Side-chain replacements in a minibinder against elongation factor P

The starting design was a 63-residue, two-helix minibinder modelled against a mostly β-stranded surface of elongation factor P from a Margulisiibacteriota bacterium.

Target sequence: MSIPVTELRPGVTIELENQVYQVIEYNHIKMGRGGAIVRVKLKNIDTGNTIERTFKSNDRVERAHVERKKMQFLYKDEDQYHFMDQETFEQVAIPQNLMGDVPKYLREQDVIEVISHEGKILGVEMDTSVALKVIETGSGFKGNSVSNVMKPATLETGVVIQVPMFINVGDKVVVDTRNGNYIERAKD

Starting binder: ETPEVRRLKRQVDDVARQMREVKAMRESRASRREMERLMALHREVVAQPIGAIERAKAARAAQ

Modelled complex:
Amino acid sequence: MSIPVTELRPGVTIELENQVYQVIEYNHIKMGRGGAIVRVKLKNIDTGNTIERTFKSNDRVERAHVERKKMQFLYKDEDQYHFMDQETFEQVAIPQNLMGDVPKYLREQDVIEVISHEGKILGVEMDTSVALKVIETGSGFKGNSVSNVMKPATLETGVVIQVPMFINVGDKVVVDTRNGNYIERAKD
Amino acid sequence: ETPEVRRLKRQVDDVARQMREVKAMRESRASRREMERLMALHREVVAQPIGAIERAKAARAAQ
């Protein structure tokens, strides 16, 4: 299946010249008079080599087929994250450099997607939002507080985010896993 | 890494290994019962919050 080059954001995988690449950088450069180009840096998933390619903004490329498998997080050991396949019970260790920001929001037992191509792990993906318990935060203002003022809160995974003053220790909060933003207080 | 955390990690790995061994057996009433036992045990062992234990210890050591 081909996709427009304007969709080649970091993490997307493509097939180019019978090789599979993962996009690591994306630049859209307008040149006026409709001459926009797309410049990308691509990592070859087999060799690890990085190349640069330039496309016209109306070009298309073939998307690579990747496998997505749900796996349960068990524990972290040094810089390795250990997961278990829910059907086969095989364990895999995924190095920290393939985890992105996922560890900030990942709890033991959570099931997330592991992305691979022909047995080679490319990375992981989790839901765009997650509910996490607040384990530490300051009290709100004493006296005349304003409810839209934010404060830091440490969540059960160890990540620190900004939350409204009405959030207390023990509350669950819904967090956008893409940017770390507070979305809302989760229902009990 | 504390001895408690090391023990918990070993328990997680050991139960998963046993589940793989039972999965490889010819399916029978006995093997299905053993898998059910192992799945219940795995839920209990993985429920131990290893990451939270390690973070709490790191926080105390920094005080």

Its first helix lay across target Leu74, Tyr75, Phe89 and Gln91, with binder Lys9 forming a salt bridge to target Asp77. The second helix reached target Met84, Phe89, Glu108, Gln109 and Thr157. Below, residues numbered up to 63 belong to the binder and higher numbers to the target. All structures and binding effects came from computation rather than measurement. Each mutant was compared with the parent sequence, the best design up to that point.

1. The first mutant combined p.Val12Ile, p.Arg43Trp and p.Pro49Leu. Val12 had rested on target Leu74 and Tyr75, while Arg43 grazed Gln109 and Pro49 grazed Glu108. Predicted binding was greatly enhanced, and this became the parent sequence. The binder shifted: Trp43 lay against Gln72 and Gln109, Leu49 and Ile50 met Tyr75, and Ile12 only brushed Tyr75 and Gln91. Added nonpolar coverage, perhaps with a steadier helix lacking proline, probably outweighed the hydrogen bonds lost by Lys9 and Asp13.

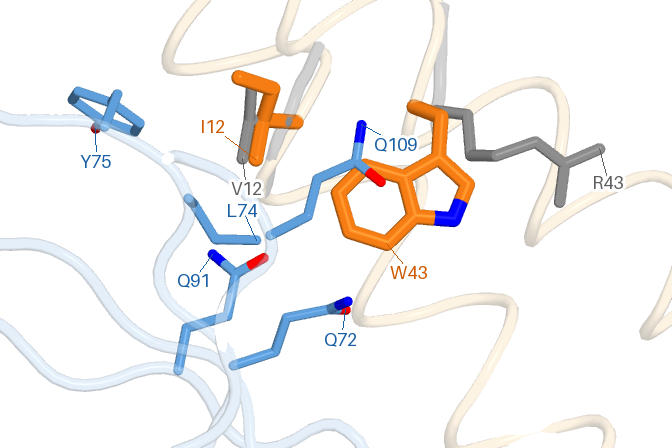
Replacements p.Val12Ile and p.Arg43Trp near target Gln72, Tyr75 and Gln109, with the old binder overlaid on the new pose (old side chains gray, new orange, target blue). Only one of the repeated predictions is pictured each time, with dashes for its possible hydrogen bonds; a bond that most other predictions lack is treated as absent in the text.

2. Replacements p.Glu1Met, p.Met19Gln and p.Ile53Val altered a glutamate near the like-charged target Asp77, a methionine on Met84 and Phe89, and an isoleucine on Tyr75 and Asp77. With these, predicted affinity fell sharply. Met1 made no lasting contact, Gln19 kept only Phe89, and Val53 merely skimmed Lys76. Thinner hydrophobic packing on both helices was the likely cost.

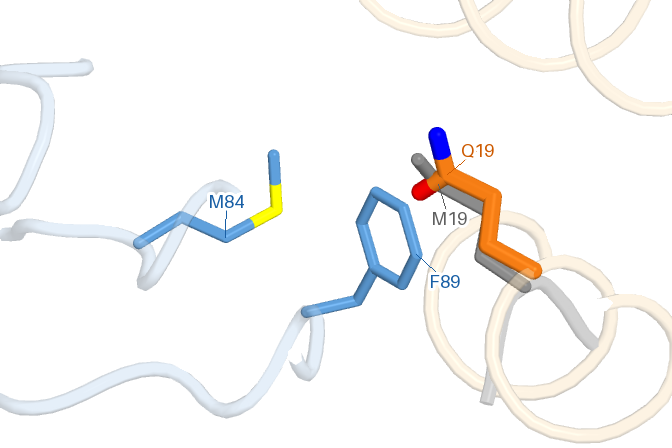
Replacement p.Met19Gln beside target Met84 and Phe89.

3. Before p.Ala16Met and p.His42Leu, Ala16 touched target Gln91, and His42 lay on Leu74 and Met84 while hydrogen-bonding to Gln91. The pair appeared to leave modelled affinity higher, and both were carried forward. Met16 spanned Leu74, Met84 and Gln91, Leu42 sat on Met84, and Ile12 settled onto Tyr75. Together they plausibly enclosed a hydrophobic patch well enough to repay the lost hydrogen bond.

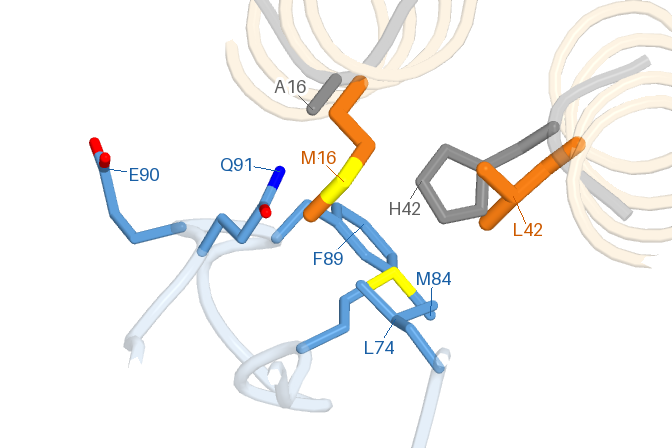
Replacements p.Ala16Met and p.His42Leu around target Leu74, Met84 and Gln91.

4. In p.Val5Asn with p.Arg20Tyr, the valine had scarcely reached target Asp77, whereas the arginine had hydrogen-bonded to the Phe89 backbone and paired with Glu90. The mutant was predicted to bind much as before, and the parent sequence stood. Asn5 was free of the target and Tyr20 rested on Thr88. The lost salt bridges, including binder Arg60 to Glu78, may have been worth little in competition with water.

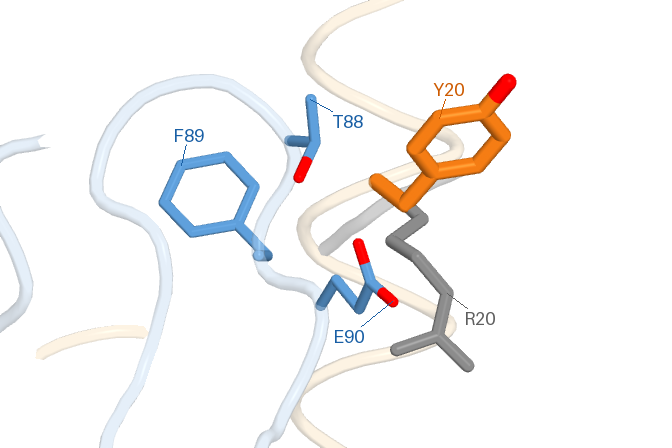
Replacement p.Arg20Tyr near target Thr88, Phe89 and Glu90.

5. Replacements p.Leu42Phe, p.Trp43Ser and p.Arg60Asn removed a leucine on target Met84, a tryptophan covering Gln72, Leu74 and Gln109, and an arginine paired with Glu78. Here they lowered computed binding greatly. Phe42 reached Leu74 and Met84, Ser43 hydrogen-bonded to Gln109, and Asn60 lost contact. Serine probably could not replace the broad indole surface, although the phenyl ring may also have fitted poorly.

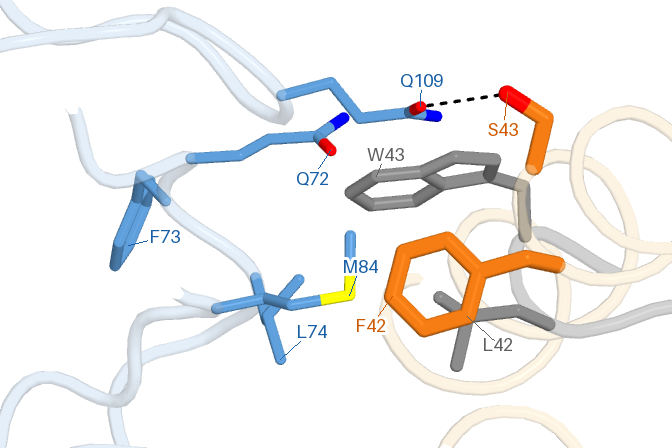
Replacements p.Trp43Ser and p.Leu42Phe near target Gln72, Leu74, Met84 and Gln109.

6. Of the residues altered by p.Pro3Ala, p.Val5Thr and p.Met16Leu, Pro3 had no stable contact, Val5 grazed target Asp77, and Met16 touched Leu74, Met84 and Gln91. When these were applied, predicted binding stayed about flat, and none was retained. Ala3 and Thr5 stood clear, while Leu16 kept Met84 and Gln91. Another sizeable aliphatic residue apparently sufficed there.

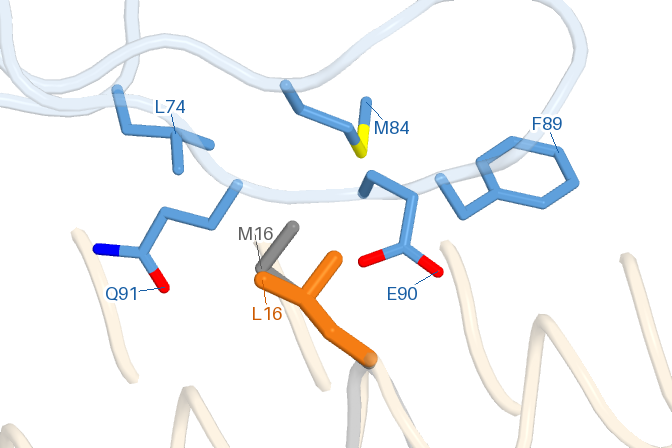
Replacement p.Met16Leu beside target Leu74, Met84 and Gln91.

7. Mutant p.Asp13Lys with p.Leu42Asp replaced a hydrogen-bonding partner of target Gln91 and the leucine on Met84. Predicted binding was severely diminished. No reliable binding arrangement emerged, so new contacts could not be assigned. Burying a carboxylate against methionine would be costly, though the charge reversal at position 13 may have contributed.

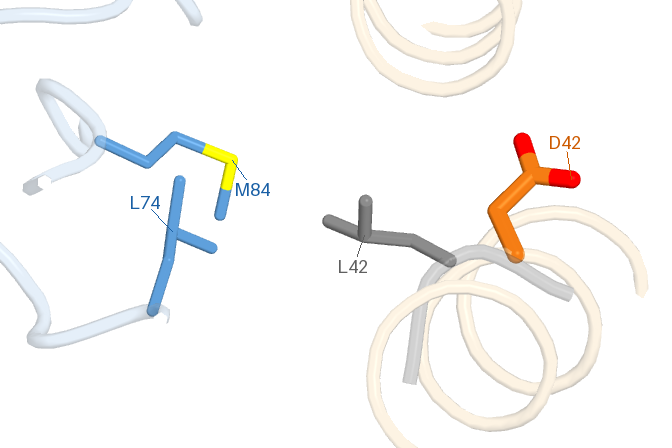
Replacement p.Leu42Asp near target Leu74 and Met84, with the mutant overlaid on the parent's pose.

8. Replacements p.Met35Ile and p.Leu42Tyr concerned residues lying on target Phe89 and Met84, respectively. Expected affinity fell steeply in the binder carrying them. Ile35 still met Phe89 and Tyr42 touched Leu74 and Met84, but Lys9 and Ile12 lost their packing on Tyr75. As with phenylalanine, a bulky ring at position 42 may have displaced the first helix, though Ile35 could not be excluded as a cause.

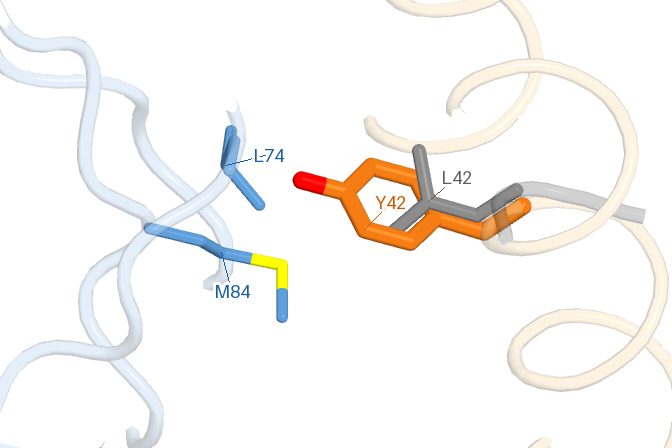
Replacement p.Leu42Tyr beside target Leu74 and Met84.

9. Next came p.Ile12Lys, p.Leu42Gln and p.Leu49Ile, where Ile12 and Leu49 had contacted target Tyr75 and Leu42 had contacted Met84. These seemed to leave predicted affinity lower. Each position kept its partner, and Lys12 added a hydrogen bond to Gln91. The contacts explained little, but polar groups on a nonpolar surface may have been expensive to strip of water.

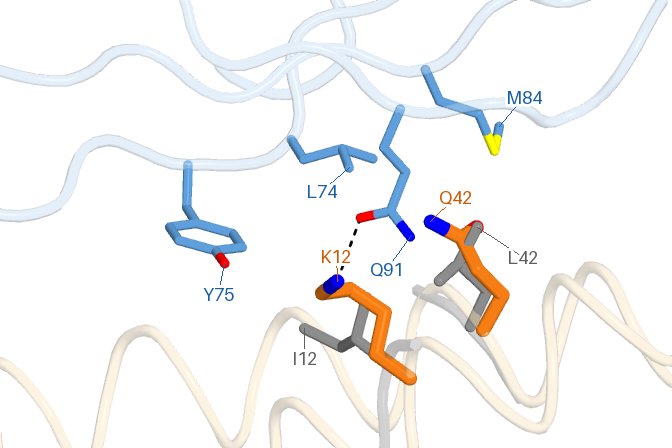
Replacements p.Ile12Lys and p.Leu42Gln near target Tyr75, Met84 and Gln91.

10. With p.Glu1Lys, p.Lys23Ile and p.Leu49Met, the outgoing residues lay near target Asp77, on Phe89 and on Tyr75, respectively. The mutant was expected to bind about as well as the parent sequence, which was kept. Ile23 touched Thr88 and Phe89, and Met49 held Tyr75. Lys1 paired with Asp77 while Lys9 lost that salt bridge, suggesting an exchange with no net gain.

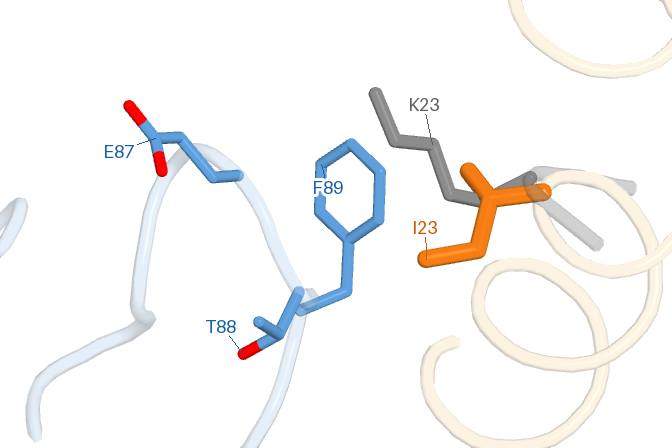
Replacement p.Lys23Ile beside target Glu87, Thr88 and Phe89.

11. Replacements p.Trp43Leu and p.Leu49Trp exchanged the tryptophan over target Gln72, Leu74 and Gln109 with the leucine on Tyr75. Here the swap reduced predicted binding drastically. The model found no dependable placement. Composition was unchanged, so shape presumably mattered: leucine may have covered too little at position 43, or tryptophan crowded position 49.

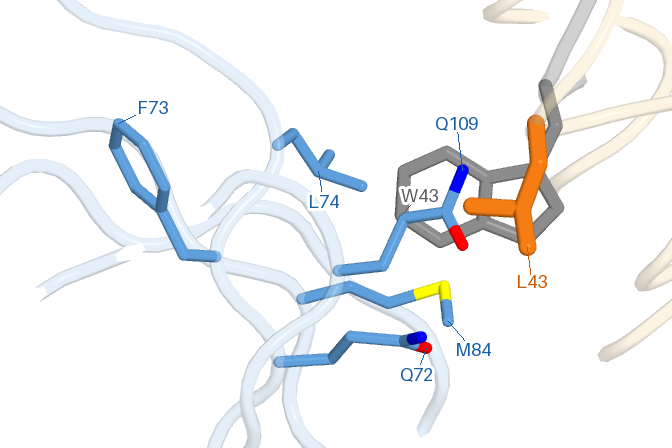
Replacement p.Trp43Leu near target Gln72, Leu74 and Gln109.

12. Mutant p.Glu1Asp, p.Met35Ile and p.Leu49Asp changed residues near target Asp77, against Phe89 and against Tyr75, respectively. Computed binding went far down, and the binder's position became uncertain. A carboxylate would be a poor substitute for leucine against the tyrosine ring, but Ile35 had also featured in mutant 8 and remained suspect.

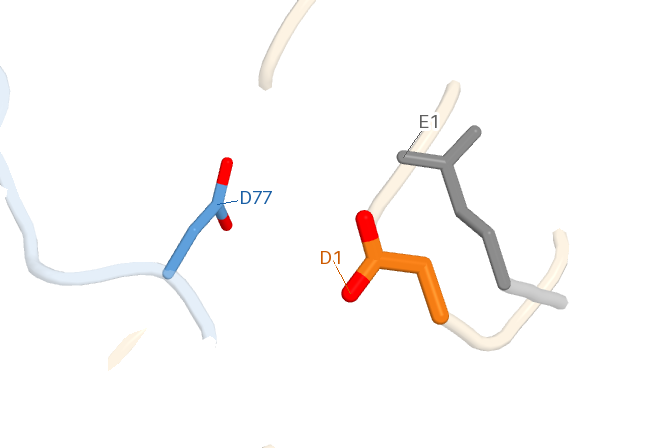
Replacement p.Glu1Asp near target Asp77.

13. In p.Ala30Arg, p.Leu42His and p.Leu49Pro, an alanine without lasting contacts was replaced, and the leucines on target Met84 and Tyr75 reverted to their starting residues. Modelled binding was greatly diminished. Arg30 stayed clear, His42 remained on Met84, and Pro49 left Tyr75, while Asp13 lost its hydrogen bond to Gln91. Lost hydrophobic packing and a helix disturbed by proline were plausible causes.

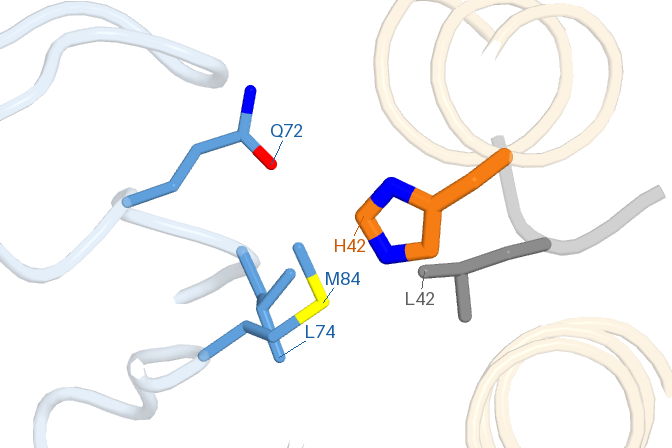
Replacement p.Leu42His near target Gln72, Leu74 and Met84.

14. Replacements p.Glu1Met and p.Ile50Val affected the glutamate near target Asp77 and an isoleucine on Tyr75 and Glu108. Predicted affinity held roughly steady, and the parent sequence was unchanged. Met1 had no persistent partner and Val50 only brushed Tyr75. Both positions seemed secondary, which also pointed toward positions 19 and 53 as the source of the loss in mutant 2.

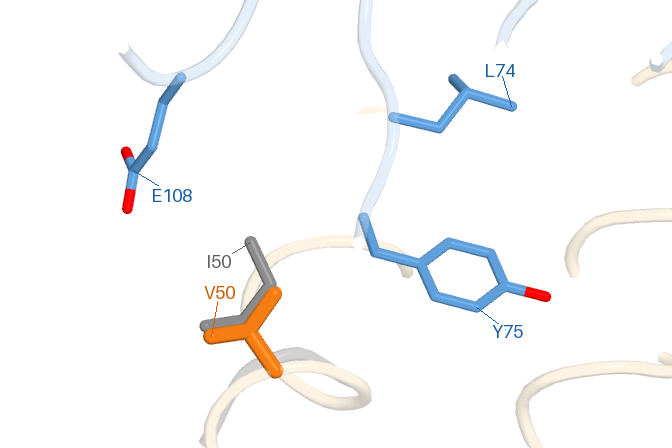
Replacement p.Ile50Val near target Leu74, Tyr75 and Glu108.

15. Before p.Ile12Leu and p.Lys23Met, the isoleucine lay on target Tyr75 and the lysine on Phe89. The pair seemed to leave computed affinity about where it was, and was not adopted. Leu12 retained Tyr75, and Met23 spread over Glu87, Thr88 and Phe89. Extra contact along this edge apparently added little.

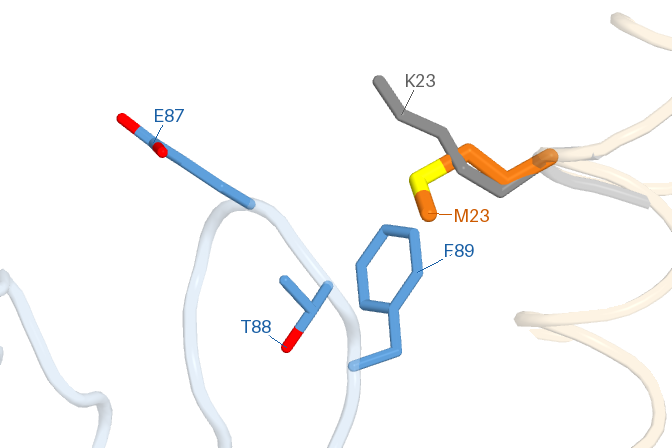
Replacement p.Lys23Met beside target Glu87, Thr88 and Phe89.

16. Replacements p.Glu1Lys, p.Met19Arg and p.Trp43His involved residues near target Asp77, on Phe89, and across Gln72, Leu74 and Gln109, respectively. Given these, the binder was predicted to bind far worse, and no trustworthy complex was obtained. Since Lys1 had been tolerated in mutant 10, the charge at position 19 or the smaller, more polar ring at 43 was the likelier cause.

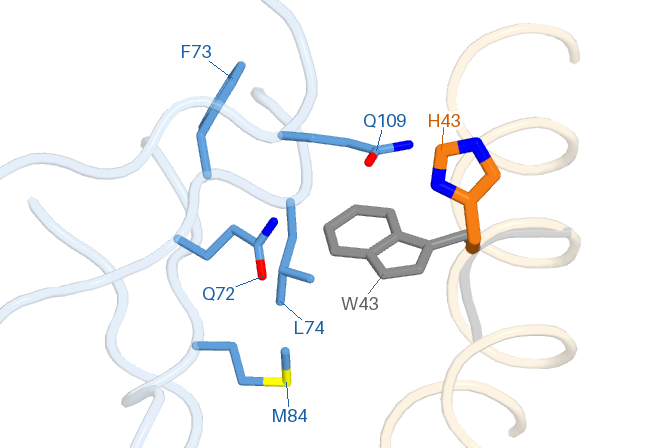
Replacement p.Trp43His near target Gln72, Leu74 and Gln109, with the mutant overlaid on the parent's pose.

17. Mutant p.Lys23Phe with p.Met39Lys replaced a lysine on target Phe89 and a methionine that skimmed Met84 and Phe89. Here predicted binding remained about level, so the parent sequence was retained. Phe23 kept the Phe89 contact and Lys39 made no stable one. Position 23 seemed to accept varied side chains that offered Phe89 some hydrocarbon surface.

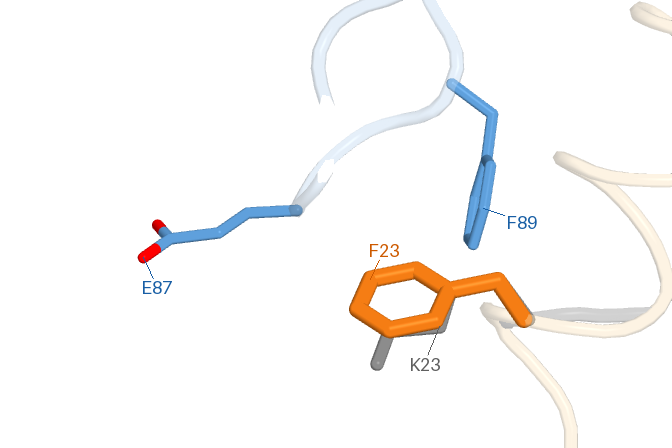
Replacement p.Lys23Phe near target Glu87 and Phe89.

18. In p.Asp13Glu, p.Met16Ser and p.Leu42Asn, the aspartate had hydrogen-bonded to target Gln91, the methionine had spanned Leu74, Met84 and Gln91, and the leucine had met Met84. With these applied, modelled binding went down. Glu13 only grazed Gln91, Ser16 kept Gln91 alone, and Asn42 scarcely reached Leu74 and Met84. Small polar residues probably left the hydrophobic patch poorly covered.

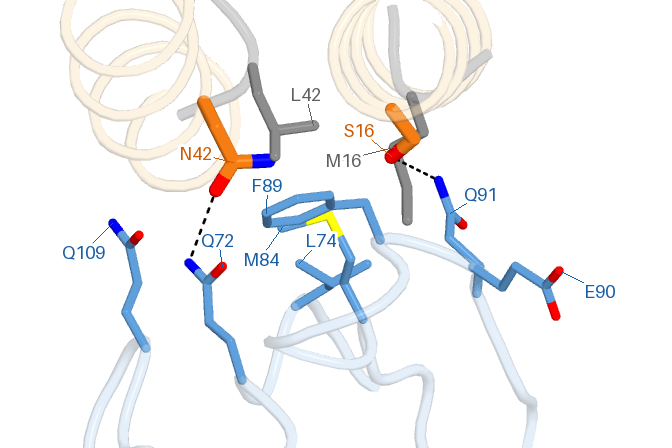
Replacements p.Met16Ser and p.Leu42Asn around target Leu74, Met84 and Gln91.

The best design overall was mutant 3, carrying p.Val12Ile, p.Ala16Met, p.His42Leu, p.Arg43Trp and p.Pro49Leu. It was predicted to bind far better than the starting design, through a confidently modelled interface.

Final binder: ETPEVRRLKRQIDDVMRQMREVKAMRESRASRREMERLMALLWEVVAQLIGAIERAKAARAAQ

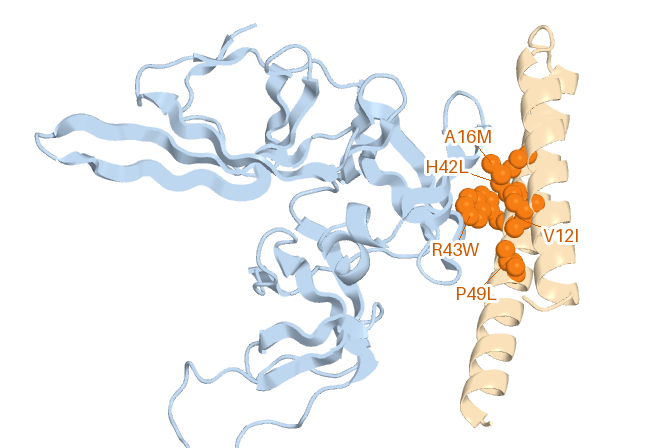
The final complex, with the target pale blue, the binder pale orange and side chains differing from the start as orange spheres.

The predictions favored close nonpolar coverage of target Leu74, Tyr75, Met84 and Phe89, although replacements always came in groups and individual roles were inferred. Around Leu74 and Met84, they favored methionine or leucine at binder position 16, leucine at 42, and tryptophan at 43, which also covered Gln72 and Gln109. Tyr75 was best served by isoleucine or leucine at 12, leucine or methionine at 49, and isoleucine at 53. Against Phe89, methionines at 19 and 35 were preferred. Asp13 supplied a hydrogen bond to Gln91, while positions 1, 3, 5, 20, 23, 39 and 50 tolerated change, and peripheral salt bridges seemed to matter little. The predictions argued against polar, charged or aromatic residues at 42, smaller residues at 43, polar or charged residues at 12, 16 and 19, and proline, aspartate or tryptophan at 49.